# A nanobody against a DUF3820 family protein

A protein surface that mixes hydrocarbon with charge poses a double problem: a binder must cover the nonpolar side chains without stranding their polar neighbours away from water. The mostly helical site studied here, on a DUF3820 family protein from Bacteroidota, was such a surface. Everything said about binding below comes from computed structures and outcomes, with nothing measured.

Target sequence: MNKEILIEIVQTKMPFGKYKGVTIADIPVHYLEWFKSKGFPQGKLGILLSTTLEIKSNGLEEIIYNLKKLYGNKD

Starting nanobody: QVQLVESGGGLVQAGGSLRLSCAASGYTGGITKMGWFRQAPGKEREGVAAMYIKFGFTLYADSVKGRFTISRDKGKNTVYLQMDSLKPEDTATYYCAAEERLSRTSSITHWGQGTQVTVSS

Predicted structure:
């Protein structure tokens, strides 16, 4: 797993759609599942969304909590 | 059923190094996280280091950052704790732990028997 991808899920905001402006890591699992059924975007955004879904689907949200603590945006 | 066997503890002088091993056996397919806790006499058990197996994400207690490194043996269900620059305050019983995910909301923690680490001045 690329460490930079994990950091980016807590530092990147969704650029469009229902959750535009929401940090990728905060997007709810049901929306990510719906997005997967439609096909994730190509490129980095798709990687960030799919990684976030995998974390949440496995009940491992504590990874997101710790990433936010260590690398989260401070705005 | 998951079984955890720790090894590598012992007596070492301050500034020295030890490597702990934890071998997991039995059904390990549900293990999502492995790590190390420690407990000194008169103190509460505290987390030392953890690794999320699928993601390779590692966490360390502040007191051990830069001195301890958790790693995993490729192709085996064994995790290691490399302990460098040991201090007397690192003296404790060290426990391996493995988290087995049963569902998105349910998990079981498996514990090893513990291994003693003693750091003398």
């Amino acid at each position: 797993m690329n460490k930079e991808i994990l950091i980016e899920i807590v530092q990147t905001k969704m650029p469009f759609g229902k959750y535009k402006g929401v940090t990728i890591a905060d997007i709810p699992v049901h929306y990510l599942e719906w997005f997967k059924s439609k096909g994730f975007p190509q490129g980095k955004l798709g990687i960030l969304l799919s990684t976030t879904l995998e974390i949440k689907s496995n009940g491992l949200e504590e990874i997101i909590y710790n990433l936010k603590k260590l690398y989260g945006n401070k705005d | 059923q998951v079984q955890l066997v720790e090894s590598g503890g012992g007596l070492v002088q301050a500034g020295g190094s030890l490597r702990l091993s934890c071998a997991a056996s039995g059904y390990t397919g549900g293990i999502t996280k492995m790590g190390w806790f420690r407990q000194a006499p008169g103190k509460e058990r505290e987390g030392v280091a953890a690794m999320y197996i699928k993601f390779g994400f590692t966490l360390y207690a502040d007191s051990v950052k830069g001195r301890f490194t958790i790693s995993r043996d490729k192709g085996k269900n064994t995790v290691y704790l490399q302990m460098d620059s040991l201090k007397p305050e690192d003296t404790a019983t060290y426990y391996c732990a493995a988290e087995e995910r049963l569902s998105r909301t349910s998990s079981i923690t498996h514990w090893g028997q513990g291994t003693q680490v003693t750091v003398s001045s």

Residues are numbered sequentially along each chain, without an antibody numbering scheme. Each round mutated the current lead, the best nanobody up to that point.

## The CDR2 tip and the CDR3 edge

Round 1 tested F55K in CDR2, where the phenylalanine lay against the target's M1, E54, I55, L60 and I63. After this mutation, the binder was predicted to bind more loosely. No reliable pose emerged, probably because a charged amine was a poor substitute for a ring among mostly nonpolar residues.

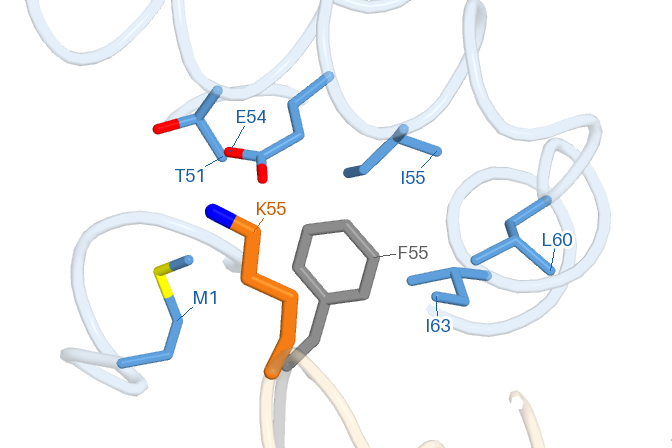
F55K laid onto the earlier pose near target M1, T51, E54, I55, L60 and I63, with the old side chain gray, the new one orange and target residues blue. Only one of the repeated predictions is pictured each time, with dashes for its possible hydrogen bonds; the description keeps to bonds found in a majority of the models.

Round 2 made K54G, removing a lysine that rested on the target's E54 and formed a salt bridge with it. Introducing glycine decreased the predicted affinity. The model could not place the binder with confidence; the lost ion pair and a floppier loop were both plausible causes.

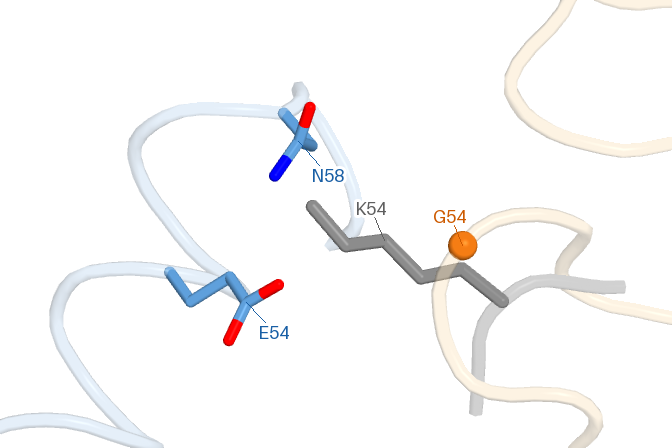
K54G beside target E54 and N58.

Round 3 tried R104Q in CDR3, where arginine hydrogen-bonded to the backbone of target K56 and touched S57. In comparison to the current lead, this binder showed a loss of computed affinity. Its pose was uncertain. Glutamine can also donate hydrogen bonds, but may have lacked the necessary reach or charge.

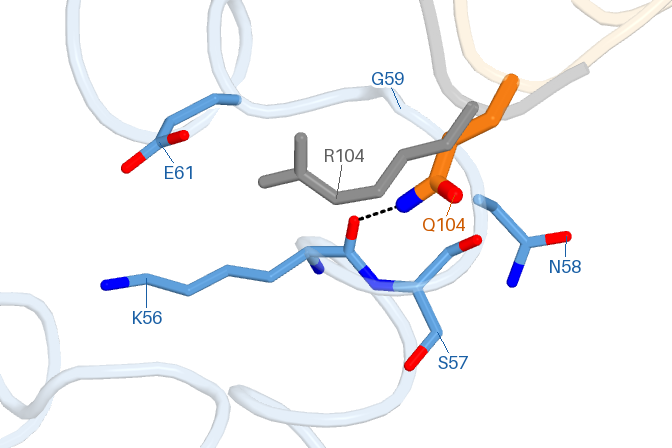
R104Q near target K56, S57, N58, G59 and E61.

Round 4 returned to the phenylalanine that covered target M1, E54, I55, L60 and I63, with F55W. With tryptophan there, affinity was expected to increase, and the variant became the current lead. W55 kept all those partners, reached target L6 and formed a backbone-to-backbone hydrogen bond with target K3. The larger ring system apparently covered the hydrophobic patch more completely.

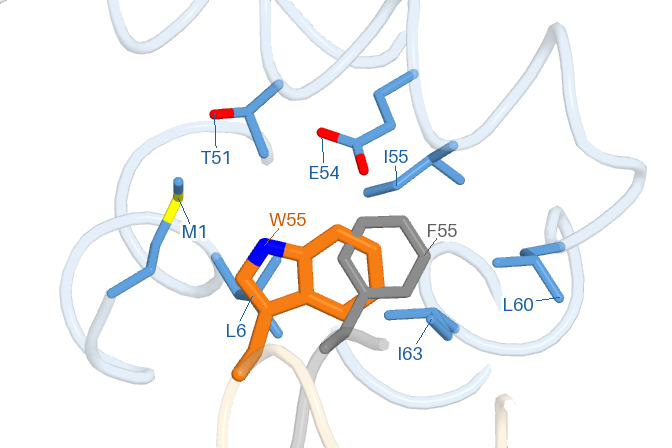
F55W among target M1, L6, T51, E54, I55, L60 and I63.

## CDR1 and the surroundings of target E54

Round 5 introduced T32Y in CDR1, where threonine only grazed the target's L60. After this mutation, the binder was predicted to bind tighter, and it was carried forward. Y32 lay against target N58 and L60, although the binder's Y52 stopped resting on target E62. The longer side chain probably spanned a gap that threonine had left open.

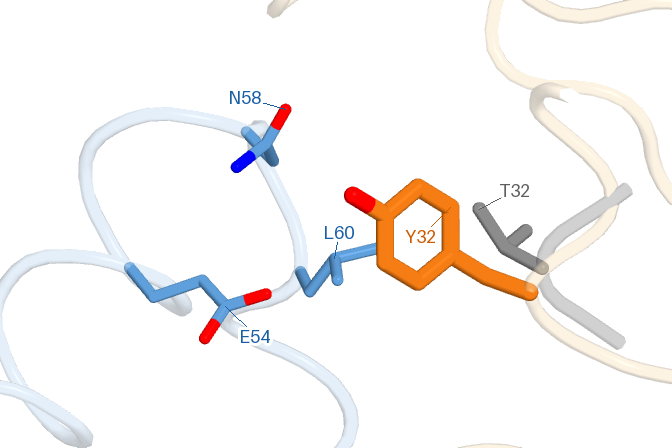
T32Y beside target E54, N58 and L60.

Round 6 tested K54H, again replacing the lysine paired with target E54. Introducing histidine decreased the modelled affinity. H54 merely brushed target M1, and the salt bridge was gone, while the binder's Y52 regained its packing against target E62. Short and mostly neutral, histidine seemed no better able than glycine to serve the carboxylate.

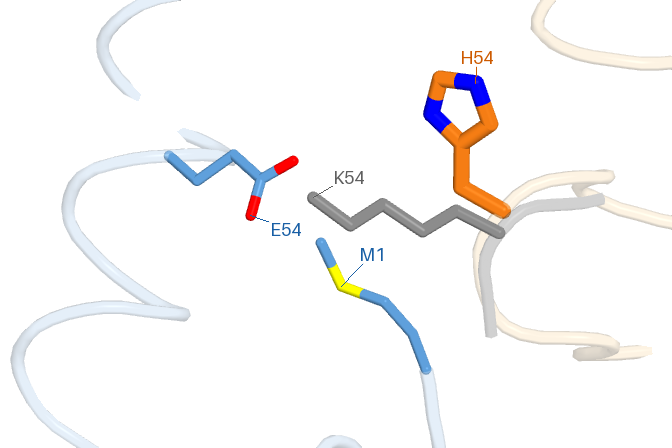
K54H near target M1 and E54.

## The helix carrying target E62, I63 and N66

Round 7 made Y52E in CDR2, where tyrosine hydrogen-bonded to target E62 and leaned on I63. In comparison to the current lead, the variant showed a large loss of predicted affinity. No dependable complex was obtained. Glutamate would have removed the ring and set one negative charge beside another.

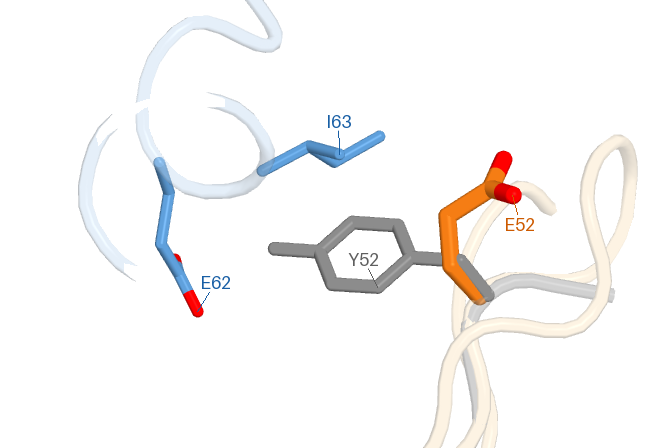
Y52E laid onto the earlier pose, with target E62 and I63.

Round 8 tried L59A, shortening a CDR2 leucine whose only partner was target N66. With alanine there, affinity was expected to fall sharply. The pose became unreliable. So modest a contact hardly explained the loss, although the leucine may also have braced neighbouring binder side chains.

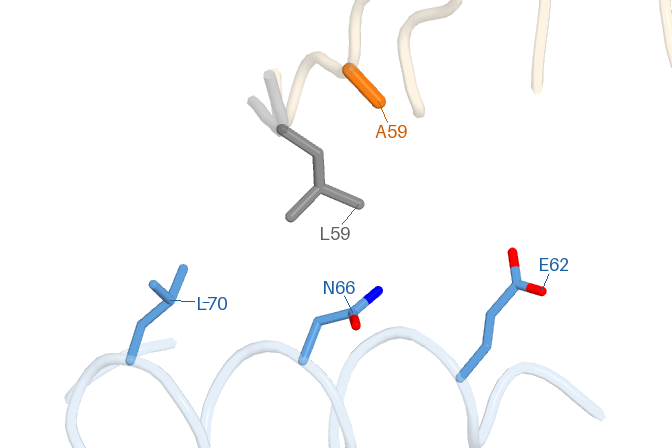
L59A near target E62, N66 and L70.

Round 9 tested Y52N at the tyrosine that engaged target E62 and I63. After this mutation, the binder was predicted to bind far more loosely, and its placement was unresolved. Asparagine carries no charge, so repulsion could not account for both this result and that of Y52E. The missing ring was the likelier common cause.

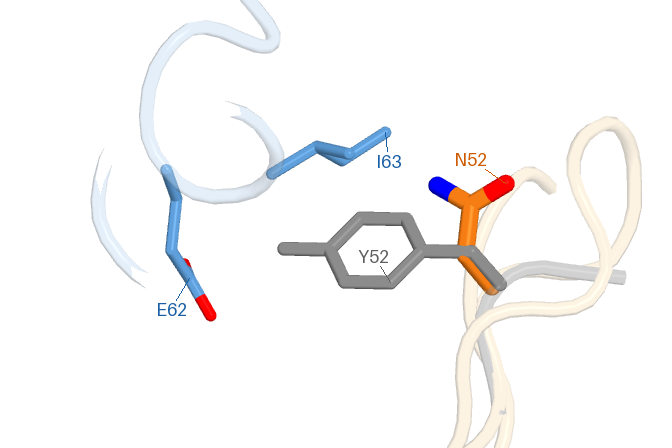
Y52N laid onto the earlier pose, with target E62 and I63.

## The turn at target N58 to L60

Round 10 made R101H in CDR3. The arginine had initially hydrogen-bonded to the backbone of target N58 and G59, but in the current lead it simply rested on L60. Introducing histidine increased the predicted affinity, and this variant became the current lead. H101 kept the L60 contact and hydrogen-bonded to the N58 backbone, while the binder's Y32 gained a hydrogen bond to target E54. A compact polar ring seemed to fit this turn better than a long, flexible chain.

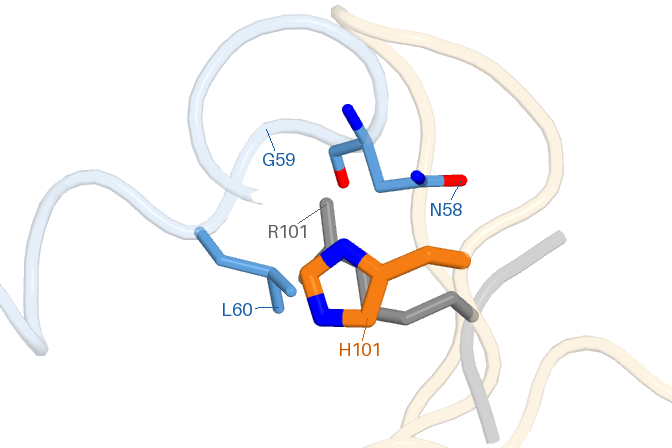
R101H beside target N58, G59 and L60.

## The CDR2 face

Round 11 tried Y52H, replacing the tyrosine's contacts with target E62 and I63 by whatever an imidazole could offer. In comparison to the current lead, this binder showed a steep loss of computed affinity, with no trustworthy pose. Aromaticity alone appeared insufficient, since histidine is smaller and more polar than a six-membered carbon ring.

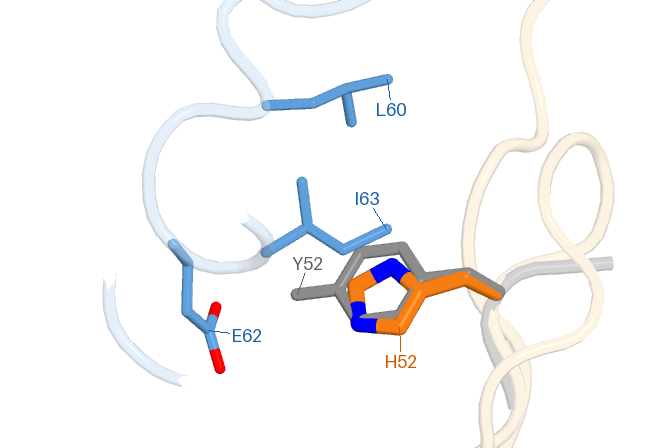
Y52H laid onto the earlier pose, with target L60, E62 and I63.

Round 12 combined F57Y and L59N. The binder's F57 lay against target K3, L6, I63, N66, L67 and L70, and its L59 against N66. With both mutations, affinity was expected to drop greatly. The model settled on no convincing arrangement. Either a hydroxyl in a largely nonpolar pocket or the loss of leucine, already costly in round 8, could have been responsible.

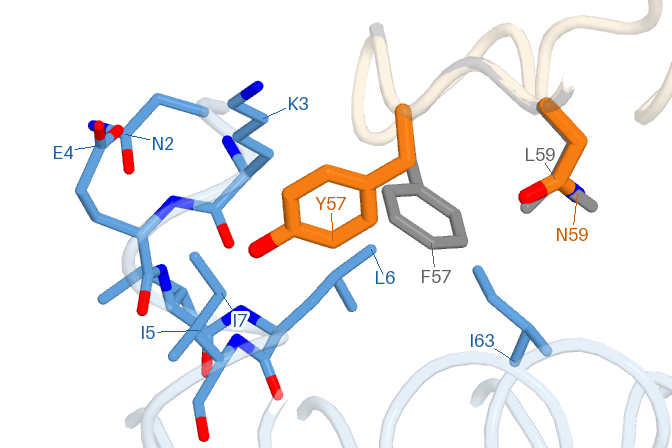
F57Y and L59N laid onto the earlier pose, with target N2, K3, E4, I5, L6, I7 and I63.

Round 13 paired Y52W with K54E. The tyrosine engaged target E62 and I63, while the lysine touched target M1 and bridged to E54. After these mutations, the binder was predicted to bind much more weakly, and its pose was in doubt. The new glutamate would have faced a like charge, and tryptophan may have been too bulky, but the effects could not be separated.

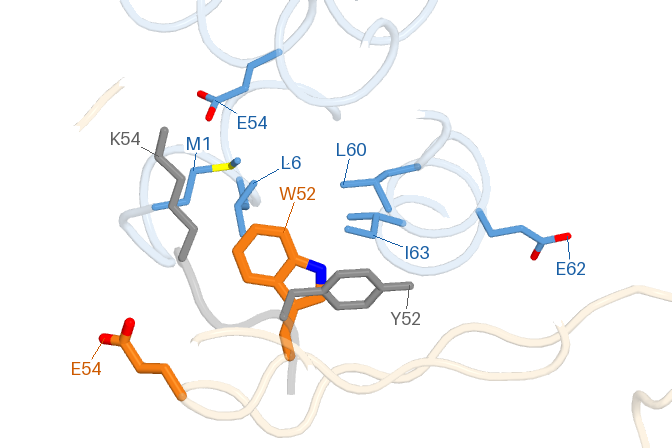
Y52W and K54E near target M1, L6, E54, L60, E62 and I63.

## The margins of the interface

Round 14 tested I53V at a CDR2 residue with no lasting target contact. Introducing valine left the predicted affinity about unchanged, and the mutation was not kept. V53 also stayed clear of the target. Elsewhere, the binder's Y32 settled against target E54, its R104 made a backbone hydrogen bond with target S57, and its E99 was no longer close to the like-charged target E62. These shifts brought no evident net benefit.

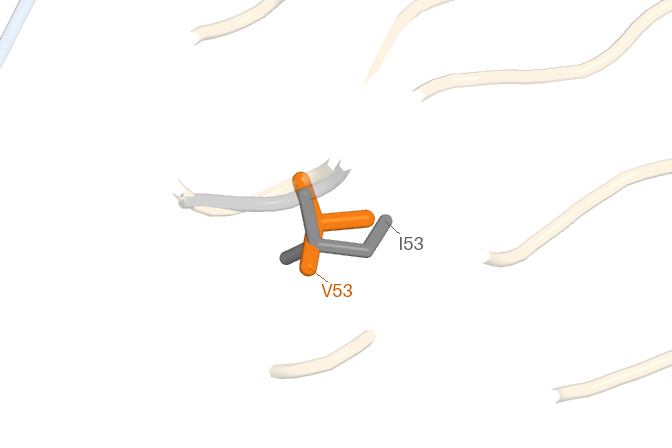
I53V, with no target residue near enough to be drawn.

Round 15 made S106E in CDR3, where serine likewise had no consistent partner on the target. In comparison to the current lead, the variant showed essentially no change in modelled affinity and was set aside. E106 made no stable contact either, so its charge was probably too remote to matter.

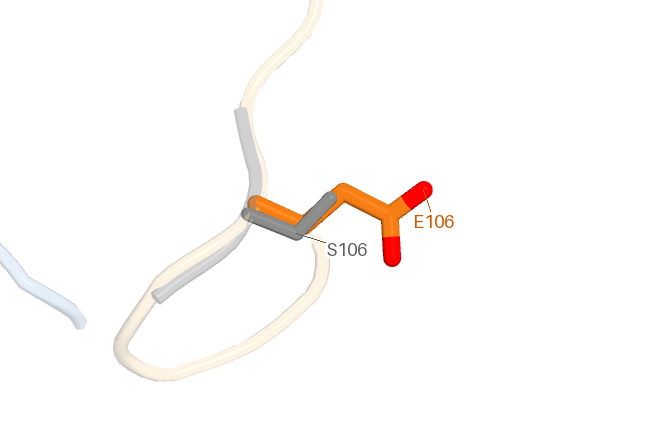
S106E, with no target residue within drawing range.

## The residues facing target E54, E62 and S57

Round 16 combined the reversion Y32T with K54R. The binder's Y32 hydrogen-bonded to target E54 and N58 and lay against N58 and L60, while its K54 touched target M1 and paired with E54. With these mutations, affinity was expected to decrease markedly. R54 preserved the lysine's contacts, but T32 only skimmed L60. The binder's F57 also lost target I63, and its Y52 regained packing against target E62. The missing Y32 contacts were the likelier cause, consistent with round 5, although arginine was never tested alone.

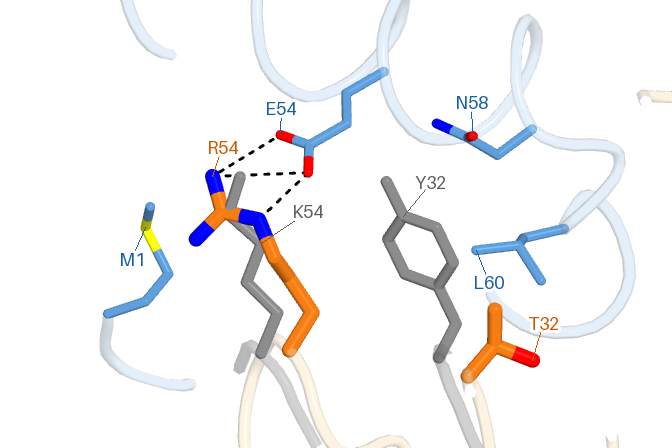
Y32T and K54R near target M1, E54, N58 and L60.

Round 17 introduced Y52F and G56E. The tyrosine hydrogen-bonded to target E62 and leaned on I63, whereas the glycine had no regular contact. After these mutations, the binder was predicted to bind tighter, and both were carried forward. F52 rested on target E62 and I63, E56 remained out of contact, and the binder's R104 gained packing against target K56. The tyrosine's hydrogen bond thus appeared dispensable if the six-membered ring remained, but neither mutation could be credited alone.

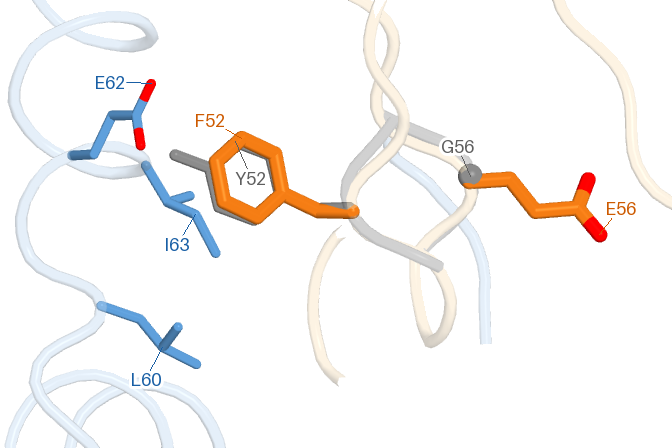
Y52F and G56E near target L60, E62 and I63.

Round 18 paired F52Y with R104L. The phenylalanine lay against target E62 and I63, and the arginine against target K56 and S57. Introducing both greatly decreased the predicted affinity. Y52 kept the packing and restored the hydrogen bond to E62. L104 touched target S57 and N58 but not K56, and the binder's Y32 lost its hydrogen bond to target E54. Because earlier leads had tolerated Y52 and R104Q had also fared poorly, losing arginine was the more probable cause, though this was not isolated.

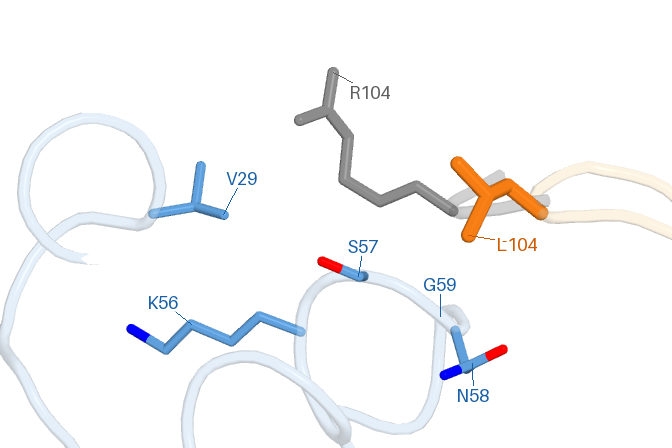
R104L near target V29, K56, S57, N58 and G59.

## The assembled interface

The best design was that of round 17, carrying T32Y, Y52F, F55W, G56E and R101H. It was predicted to bind far better than the starting nanobody, with a confidently modelled interface.

Final nanobody: QVQLVESGGGLVQAGGSLRLSCAASGYTGGIYKMGWFRQAPGKEREGVAAMFIKWEFTLYADSVKGRFTISRDKGKNTVYLQMDSLKPEDTATYYCAAEEHLSRTSSITHWGQGTQVTVSS

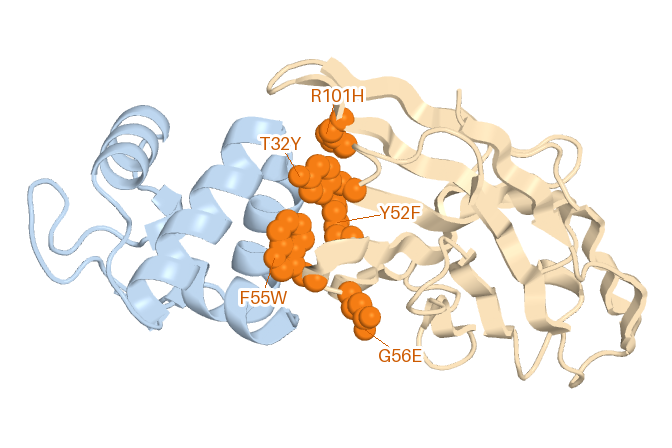
The whole final complex, with the target pale blue, the binder pale orange and side chains that differ from the start shown as orange spheres.

The predictions favored an aromatic core in CDR2: tryptophan at binder position 55 over target M1, L6, I55, L60 and I63, and phenylalanine or tyrosine at 52 against target E62 and I63. Alongside lay the binder's F57, covering target L6, I63, L67 and L70, and its L59, against target N66. Around that core, they favored tyrosine at 32 and histidine at 101 for the target's N58 and L60, lysine at 54 for target E54, and arginine at 104 beside target K56 and S57. The binder's K33 paired with target E62 in both the starting and final models but was never varied.

By the same predictions, the changes to avoid were lysine at binder position 55, small polar or acidic residues at 52, a shortened side chain at 59, and the loss of the positive side chains at 54 and 104. Positions 53 and 106, away from the target, tolerated the mutations tried but gained nothing from them.